User: The target is a DUF4269 domain-containing protein from Cytophagales.

Target sequence: MIDFLNLAYLRNGSAPQQLAFRELVHLRLMERLARWDPLLVGTVPIGIDVSGSDLDVICEVDDFEEFAQVVERFYGQQPAFCLTHKKIRDRWCIVASFQGEHFPVELFGQAVPTQGQYAYRHMLVEHRLLEELGDAFRQQIVALKKAGYKTEPAFAKVLGLEGDPYEILLSLEK

Starting minibinder: MTRRERALLAFLSRRMRIPAAELARRNGQTIRVILEEVDPDDPDDELIPYFKTPGGLRPPPITGADLAEALR

Predicted structure:
């Protein structure tokens, strides 16, 4: 059983997972953002990453100006740094992105506890499905991602599910 | 630098009173993100980019109407 609430599982994982661990430690990302309950999500934690996959860190953020100032202070000199505030699915969020040494990095903040955010809930469903359905299923997902599918659409396609992939996968939560 | 990037930079340079070259040097990725994410055909579409300036971060709202004007 993987505890996704800290980075320990990455240290003994796949080569990309071990590299992600070193990147996040080098950036001191989880440490510097600790007050916003940072949580690593996305494809690297569950072993379906492809070439060019980023590191996705979600945060619980109420004061976007404060978060913006801190993130810019720590990471504003990184290549390709960009910081925007926008509305996604009727909820304001703040998104920072930059290039790390090995991975593109995306920080995503909104006024929702990180364990309640879609990204984490999706990752838990996806992880469970990968564990339950085995390697043949995993390989189908990775093949679709290499072909340009986003993760949730790829899961919905392999499972034969219709509708908005981001909503229908949440219906599979346990 | 594309023609659309130059047009947006010129627009922002006038609005923010910061030389376009300065904005471009500090904010290249932000300019690309605005062009990718803001729909100039939806006047109410909105993004709040944080621009790096000598005076700090400045987050002017950019709407679809603004982008349509910039690209005219």
């Amino acid at each position: 059983m993987i505890d996704f609430l800290n980075l320990a599982y990455l240290r003994n994982g796949s080569a990309p997972q071990q590299l992600a661990f070193r990147e996040l430690v080098h950036l001191r990302l989880m440490e510097r953002l600790a007050r916003w309950d940072p949580l690593l999500v996305g494809t690297v934690p569950i072993g379906i990453d492809v070439s060019g996959s980023d590191l996705d860190v979600i945060c619980e953020v109420d004061d976007f100006e404060e978060f913006a100032q801190v993130v810019e202070r720590f990471y504003g000199q990184q290549p390709a740094f960009c910081l925007t505030h926008k509305k996604i699915r009727d909820r304001w969020c703040i998104v920072a992105s930059f290039q790390g040494e090995h991975f593109p990095v995306e920080l995503f903040g909104q006024a929702v506890p990180t364990q309640g955010q879609y990204a984490y809930r999706h990752m838990l469903v996806e992880h469970r499905l990968l564990e339950e359905l085995g390697d043949a299923f995993r390989q189908q997902i990775v093949a679709l991602k290499k072909a340009g599918y986003k993760t949730e659409p790829a899961f919905a396609k392999v499972l034969g599910l219709e509708g908005d992939p981001y909503e229908i996968l949440l219906s599979l939560e346990k | 630098m594309t023609r659309r990037e130059r047009a947006l930079l010129a627009f922002l340079s006038r609005r923010m009173r910061i030389p376009a070259a300065e904005l471009a040097r500090r904010n290249g990725q932000t300019i690309r993100v605005i062009l990718e994410e803001v729909d100039p055909d939806d006047p109410d579409d909105e993004l709040i980019p944080y621009f790096k300036t000598p005076g700090g971060l400045r987050p002017p709202p950019i709407t679809g109407a603004d982008l349509a004007e910039a690209l005219r």

Nothing here is measured; all structures and outcomes are predicted.

Does the binder mutant with p.Val33Thr and p.Lys52Pro interact more weakly with the target?

Expert: Yes, the predicted interaction is far weaker. Thr33 keeps valine's contact with target Cys82, but Pro52 cannot make lysine's hydrogen bond to the backbone of target Gly76. Binder Glu37 also trades its salt bridge to target Lys86 for a backbone hydrogen bond. These losses may contribute, though neither substitution is tested alone.

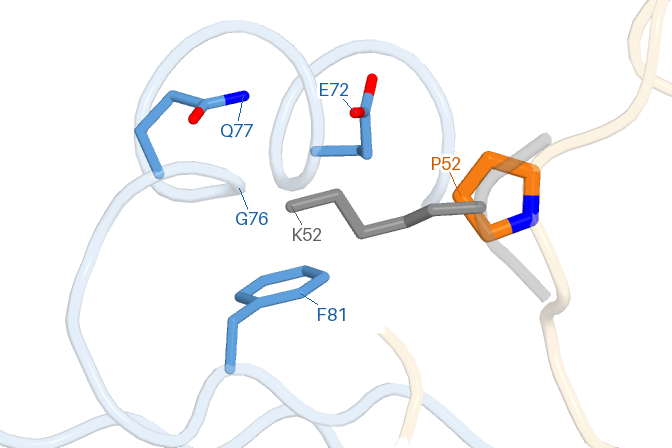
Binder p.Lys52Pro near target Glu72 and Gly76, with the old side chain gray, the new one orange and target residues blue. These views use one predicted model apiece and draw its polar contacts as dashes; the description keeps to bonds found in a majority of the models.

User: In the model, do p.Leu47Ala, p.Ile48Gln and p.Lys52Ile tighten or loosen the complex?

Expert: They loosen the modelled complex greatly, leaving no reliable placement. In the binder's first strand, Leu47 originally meets target Thr84 and Lys86, and Ile48 meets target His85 and Trp92. Smaller alanine and polar glutamine may cover these poorly, while Ile52 lacks lysine's hydrogen-bonding tip.

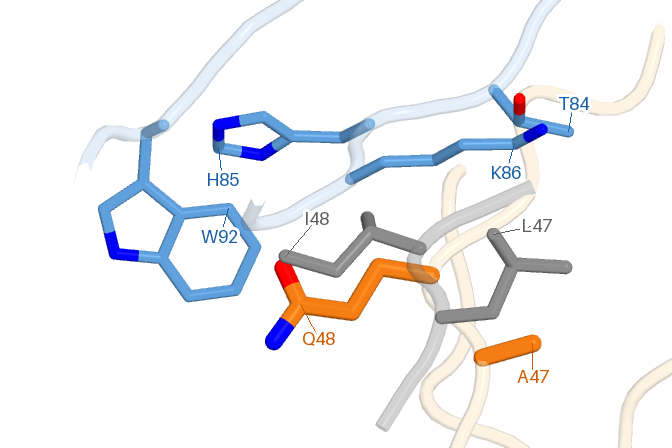
Binder p.Ile48Gln and p.Leu47Ala with target Thr84, His85, Lys86 and Trp92.

User: What would you expect p.Val33Thr, p.Glu37Asp and p.Lys52Pro to do to binding?

Expert: I would expect them to weaken it. On the binder's second helix, Thr33 still touches target Cys82, and the shorter Asp37 keeps the salt bridge to target Lys86. Pro52 exchanges the bond to target Gly76 for contact with target Glu72, while binder Leu57 leaves target Ala68 and Glu72. The decline is milder than without Asp37, perhaps because the bridge survives.

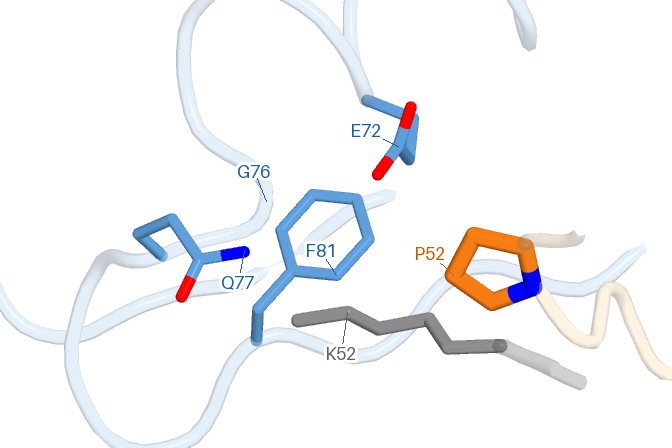
Binder p.Lys52Pro with target Glu72, Gly76, Gln77 and Phe81.

User: Should I expect p.Pro49Met and p.Leu57Met to boost binding?

Expert: No, expect a steep decline, with the binder's position uncertain. Pro49 only grazes target Leu83 and Thr84, whereas Leu57, in the second strand, rests against target Ala68 and Glu72. Flexible methionine might fit that helix less well, but either substitution could be responsible.

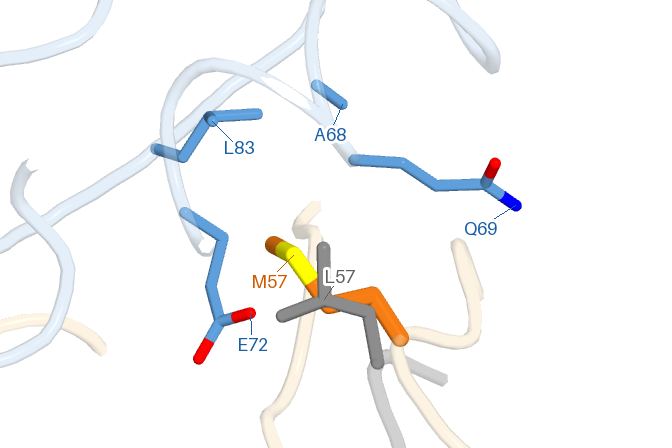
Binder p.Leu57Met beside target Ala68, Gln69 and Glu72.

User: Is the mutant with p.Glu37Ser, p.Ile48Leu and p.Tyr50Ser worse at binding than the best design so far?

Expert: Yes, it is predicted to be far worse, and no dependable complex emerges. Binder Tyr50 pairs its backbone with target Leu83 and lies against the target's Ala68, Leu83, Thr84, His85 and Ile94. Serine probably cannot fill that space, and at position 37 it offers no charge for target Lys86.

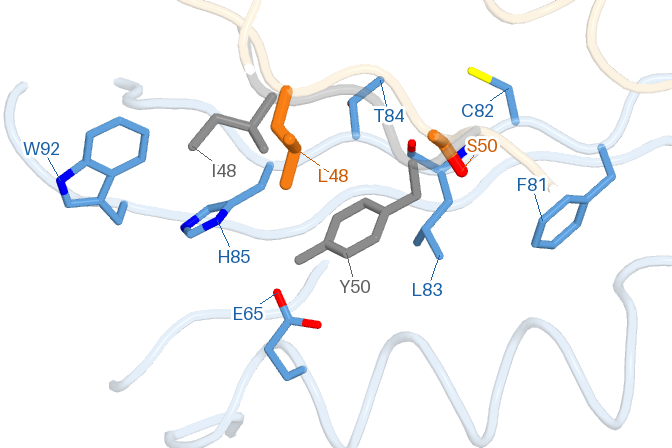
Binder p.Tyr50Ser and p.Ile48Leu, laid onto the earlier design's pose, near target Leu83, His85 and Trp92.

User: Do p.Val33Phe, p.Leu47Tyr and p.Tyr50Val weaken the interaction?

Expert: Yes, the predicted interaction weakens sharply, without a trustworthy arrangement. Bulky rings replace Val33, beside target Cys82, and Leu47, beside target Thr84 and Lys86, while position 50 loses its ring. Both crowding and lost coverage are plausible causes.

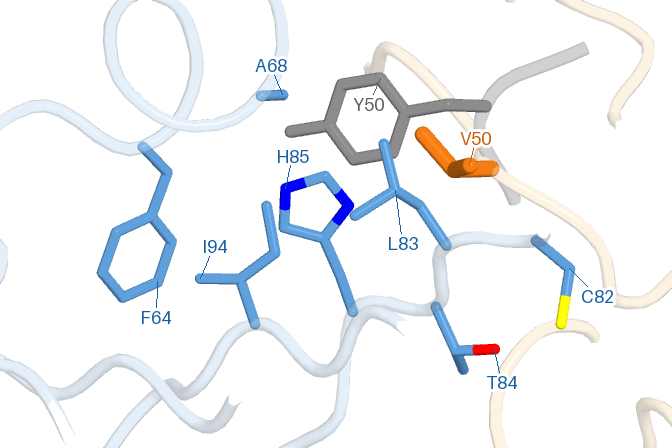
Binder p.Tyr50Val among target Ala68, Leu83, His85 and Ile94.

User: Do p.Ile48Tyr, p.Tyr50Ile and p.Leu57Asp tighten or loosen the modelled complex?

Expert: They loosen it greatly in the model, which cannot settle the binder's position. Ile50 is hydrophobic but lacks tyrosine's broad face, Tyr48 may crowd target His85 and Trp92, and Asp57 could be repelled by target Glu72. The starting sequence remains the best design so far.

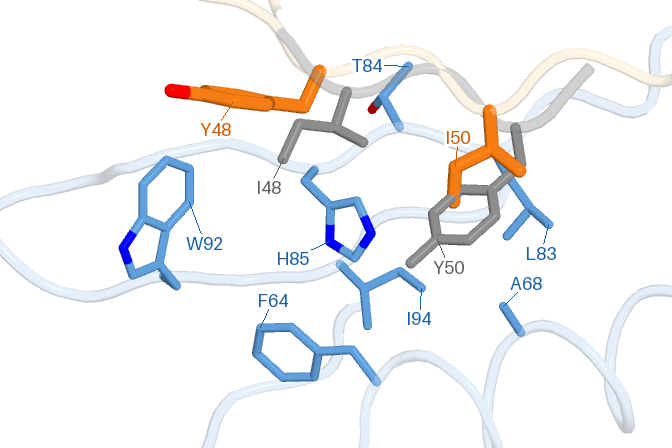
Binder p.Tyr50Ile and p.Ile48Tyr with target Leu83, His85, Trp92 and Ile94.

User: What, if anything, should p.Glu37Asp, p.Ile48Thr and p.Pro54Arg do to binding strength?

Expert: They are expected to strengthen it, and all three are carried forward. Asp37 retains the salt bridge to target Lys86. Thr48, beta-branched like isoleucine and thus suited to a strand, keeps the backbone bond to target His85 but gives up target Trp92. Binder Lys52 gains contact with target Phe81. Loop position 54 has no lasting target contact before or after, so the source of the gain is unclear.

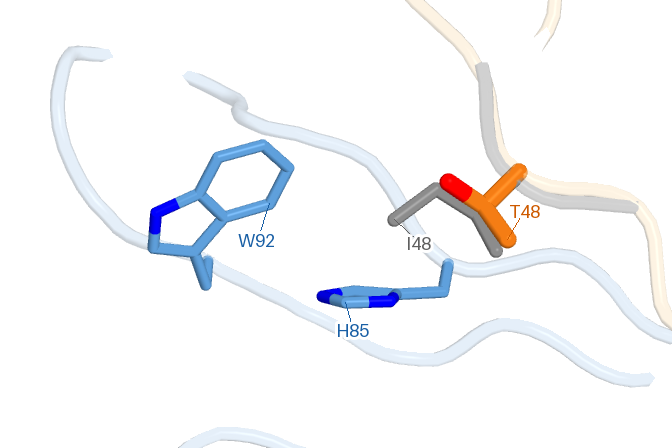
Binder p.Ile48Thr beside target His85 and Trp92.

User: Should I expect a boost from p.Asp37Ala, p.Lys52Met and p.Leu57Asn?

Expert: No, expect a large decline. Ala37 still touches target Lys86 but cannot pair with its charge. Met52 stays against target Glu72 and Phe81 without the hydrogen bond to target Gly76, and Asn57 loses leucine's hold on the target helix. New contacts, including a salt bridge from binder Arg58 to target Glu65, apparently fail to compensate.

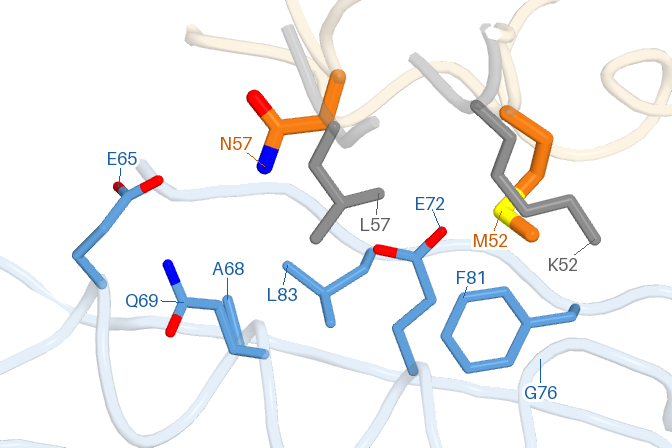
Binder p.Lys52Met and p.Leu57Asn near target Ala68, Glu72, Gly76 and Phe81.

User: Does the mutant with p.Leu47Ile, p.Lys52Pro and p.Pro60Val bind worse than the best design so far?

Expert: No, it is predicted to bind better and becomes the best design so far. Ile47 keeps target Thr84 and also reaches target Lys86. Pro52 retains target Glu72 but loses target Gly76 and Phe81, so lysine's hydrogen bond appears dispensable here. Position 60 makes no steady target contact either way. Isoleucine and valine may favor the binder's strands, though their effects cannot be separated.

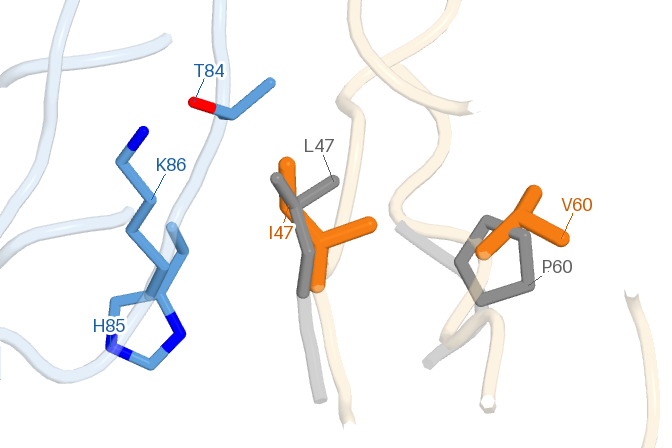
Binder p.Leu47Ile and p.Pro60Val with target Thr84, His85 and Lys86.

User: Do p.Asp37Tyr, p.Tyr50Val and p.Pro52Thr weaken the interaction?

Expert: Yes, the prediction is much weaker binding, with no convincing placement. The mutant removes the acid facing target Lys86, the ring against target Leu83 and His85, and the proline beside target Glu72. Every mutant lacking binder Tyr50 has fared this way, suggesting that its ring is an anchor.

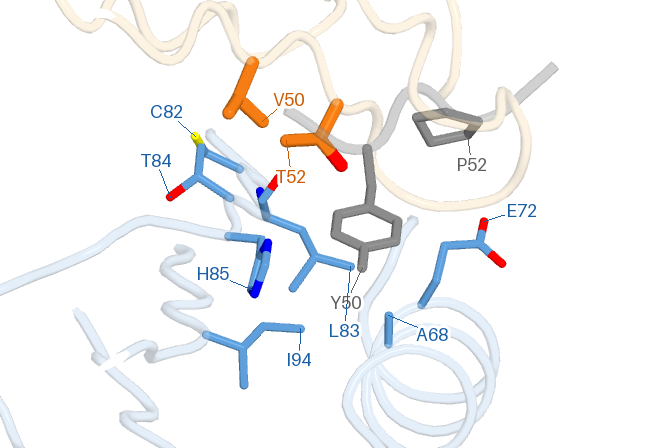
Binder p.Tyr50Val and p.Pro52Thr, laid onto the earlier design's pose, near target Glu72, Leu83 and His85.

User: In the model, do p.Glu46Pro, p.Ile47Gln and p.Pro52Ala tighten or loosen the complex?

Expert: The modelled complex becomes far looser, and its geometry is unresolved. Glu46 only brushes target Lys86, but proline there could distort the strand. Gln47 replaces compact hydrophobic contact with target Thr84 and Lys86 with a flexible polar group, and Ala52 offers target Glu72 less surface.

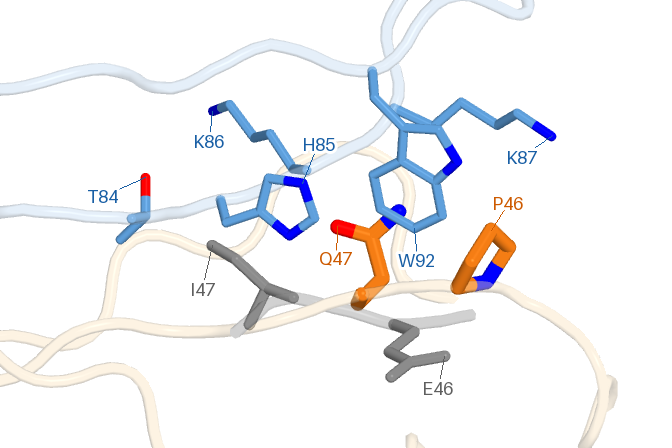
Binder p.Ile47Gln and p.Glu46Pro, laid onto the earlier design's pose, near target Thr84, Lys86 and Trp92.

User: What would you expect from p.Gln29Phe, p.Thr30Met and p.Thr48Ile?

Expert: I would expect much weaker binding. Phe29 keeps target Ala80 but loses target Cys82, while Met30 extends beyond that cysteine to target Leu83 and Thr84. Ile48 restores packing against target His85 and Trp92. These contacts do not explain the decline: touching more of the target need not help.

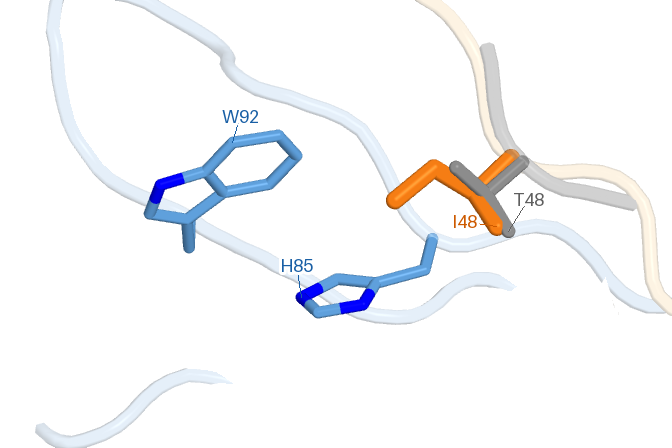
Binder p.Thr48Ile beside target His85 and Trp92.

User: Are p.Gln29Glu, p.Asp37Ala and p.Leu57Gln likely to boost binding?

Expert: No, expect a large drop. Glu29 preserves the contacts with target Ala80 and Cys82, but Ala37 has only a backbone hydrogen bond to target Lys86 in place of the salt bridge. Gln57 keeps target Glu72 while losing target Ala68 and Gln69. The missing charge and reduced hydrophobic cover may both matter.

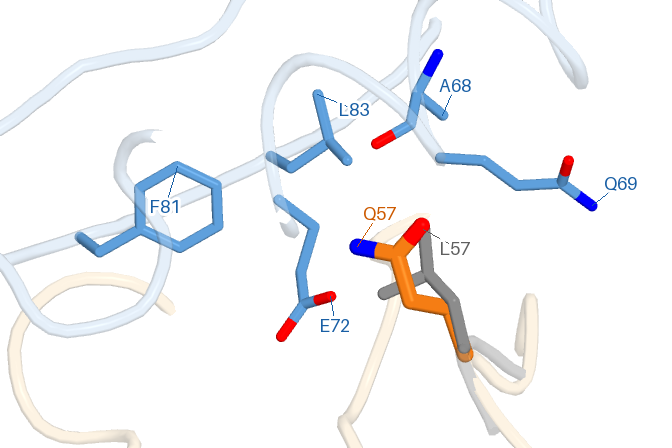
Binder p.Leu57Gln facing target Ala68, Gln69 and Glu72.

User: Is the mutant with p.Val33Asn, p.Glu46Arg and p.Ile47Thr worse than the best design so far?

Expert: Yes, its predicted binding is far worse. Asn33 scarcely reaches target Cys82, and Thr47 only skims target Thr84 and Lys86, where the hydrophobic originals sit closely. Binder Gln29 and Thr30 also lose target Ala80 and Cys82, respectively, suggesting that the helix is less well seated. Arg46 gains target Trp92, apparently too little to compensate.

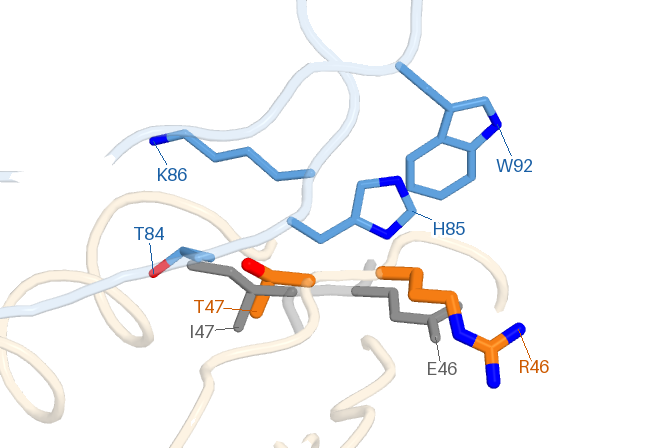
Binder p.Ile47Thr and p.Glu46Arg with target Thr84, Lys86 and Trp92.

User: Do p.Pro49Gly and p.Pro61Arg weaken the interaction?

Expert: No, the predicted interaction tightens, and both are kept. Gly49, like proline, lies only lightly against target Leu83 and Thr84, and position 61 has no persistent target contact in either form. Binder Glu46 gains contact with target Trp92. Removing prolines may relax the strands, but the contacts alone do not establish a cause.

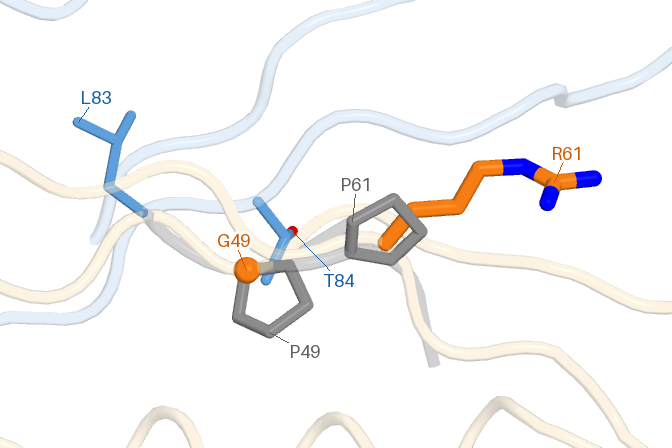
Binder p.Pro49Gly and p.Pro61Arg with target Leu83 and Thr84.

User: Which design is best overall, and what does this target want from a binder?

Expert: The best design is: MTRRERALLAFLSRRMRIPAAELARRNGQTIRVILEDVDPDDPDDEITGYFPTRGGLRPVRITGADLAEALR

It carries p.Glu37Asp, p.Leu47Ile, p.Ile48Thr, p.Pro49Gly, p.Lys52Pro, p.Pro54Arg, p.Pro60Val and p.Pro61Arg. It is predicted to bind far better than the start, with a confidently modelled interface.

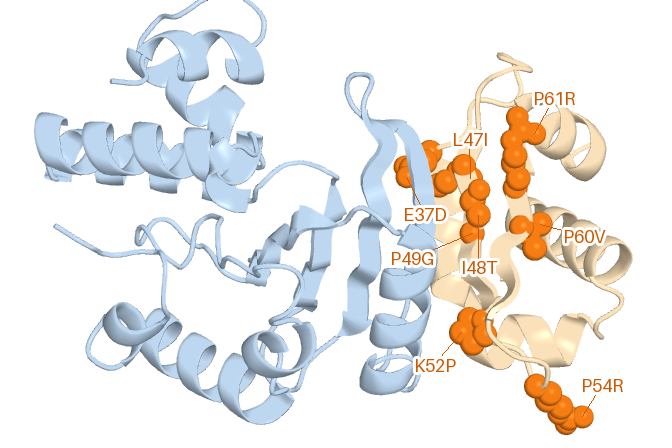
The final complex, with the target pale blue, the binder pale orange and side chains differing from the start as orange spheres.

The predictions favor a binder strand paired with the target's strand, through backbone bonds from binder Thr48 to target His85 and binder Tyr50 to target Leu83. Along it, they favor tyrosine's broad ring at 50 and a branched hydrophobic residue at 47, against target Thr84 and Lys86.

On the binder's second helix, they favor an acid at 37 for target Lys86, with Gln29, Thr30 and compact Val33 around target Cys82. Binder Leu57 and Pro52 cover the target helix around Glu72, which also forms a salt bridge with binder Arg26.

They disfavor replacing binder Tyr50 or Leu57, removing the charge at 37, and placing polar or aromatic residues at 33 or 47. Every improved mutant also replaces a proline that has little or no target contact, so backbone shape may matter too. Because substitutions come in groups, these single-position preferences remain inferences.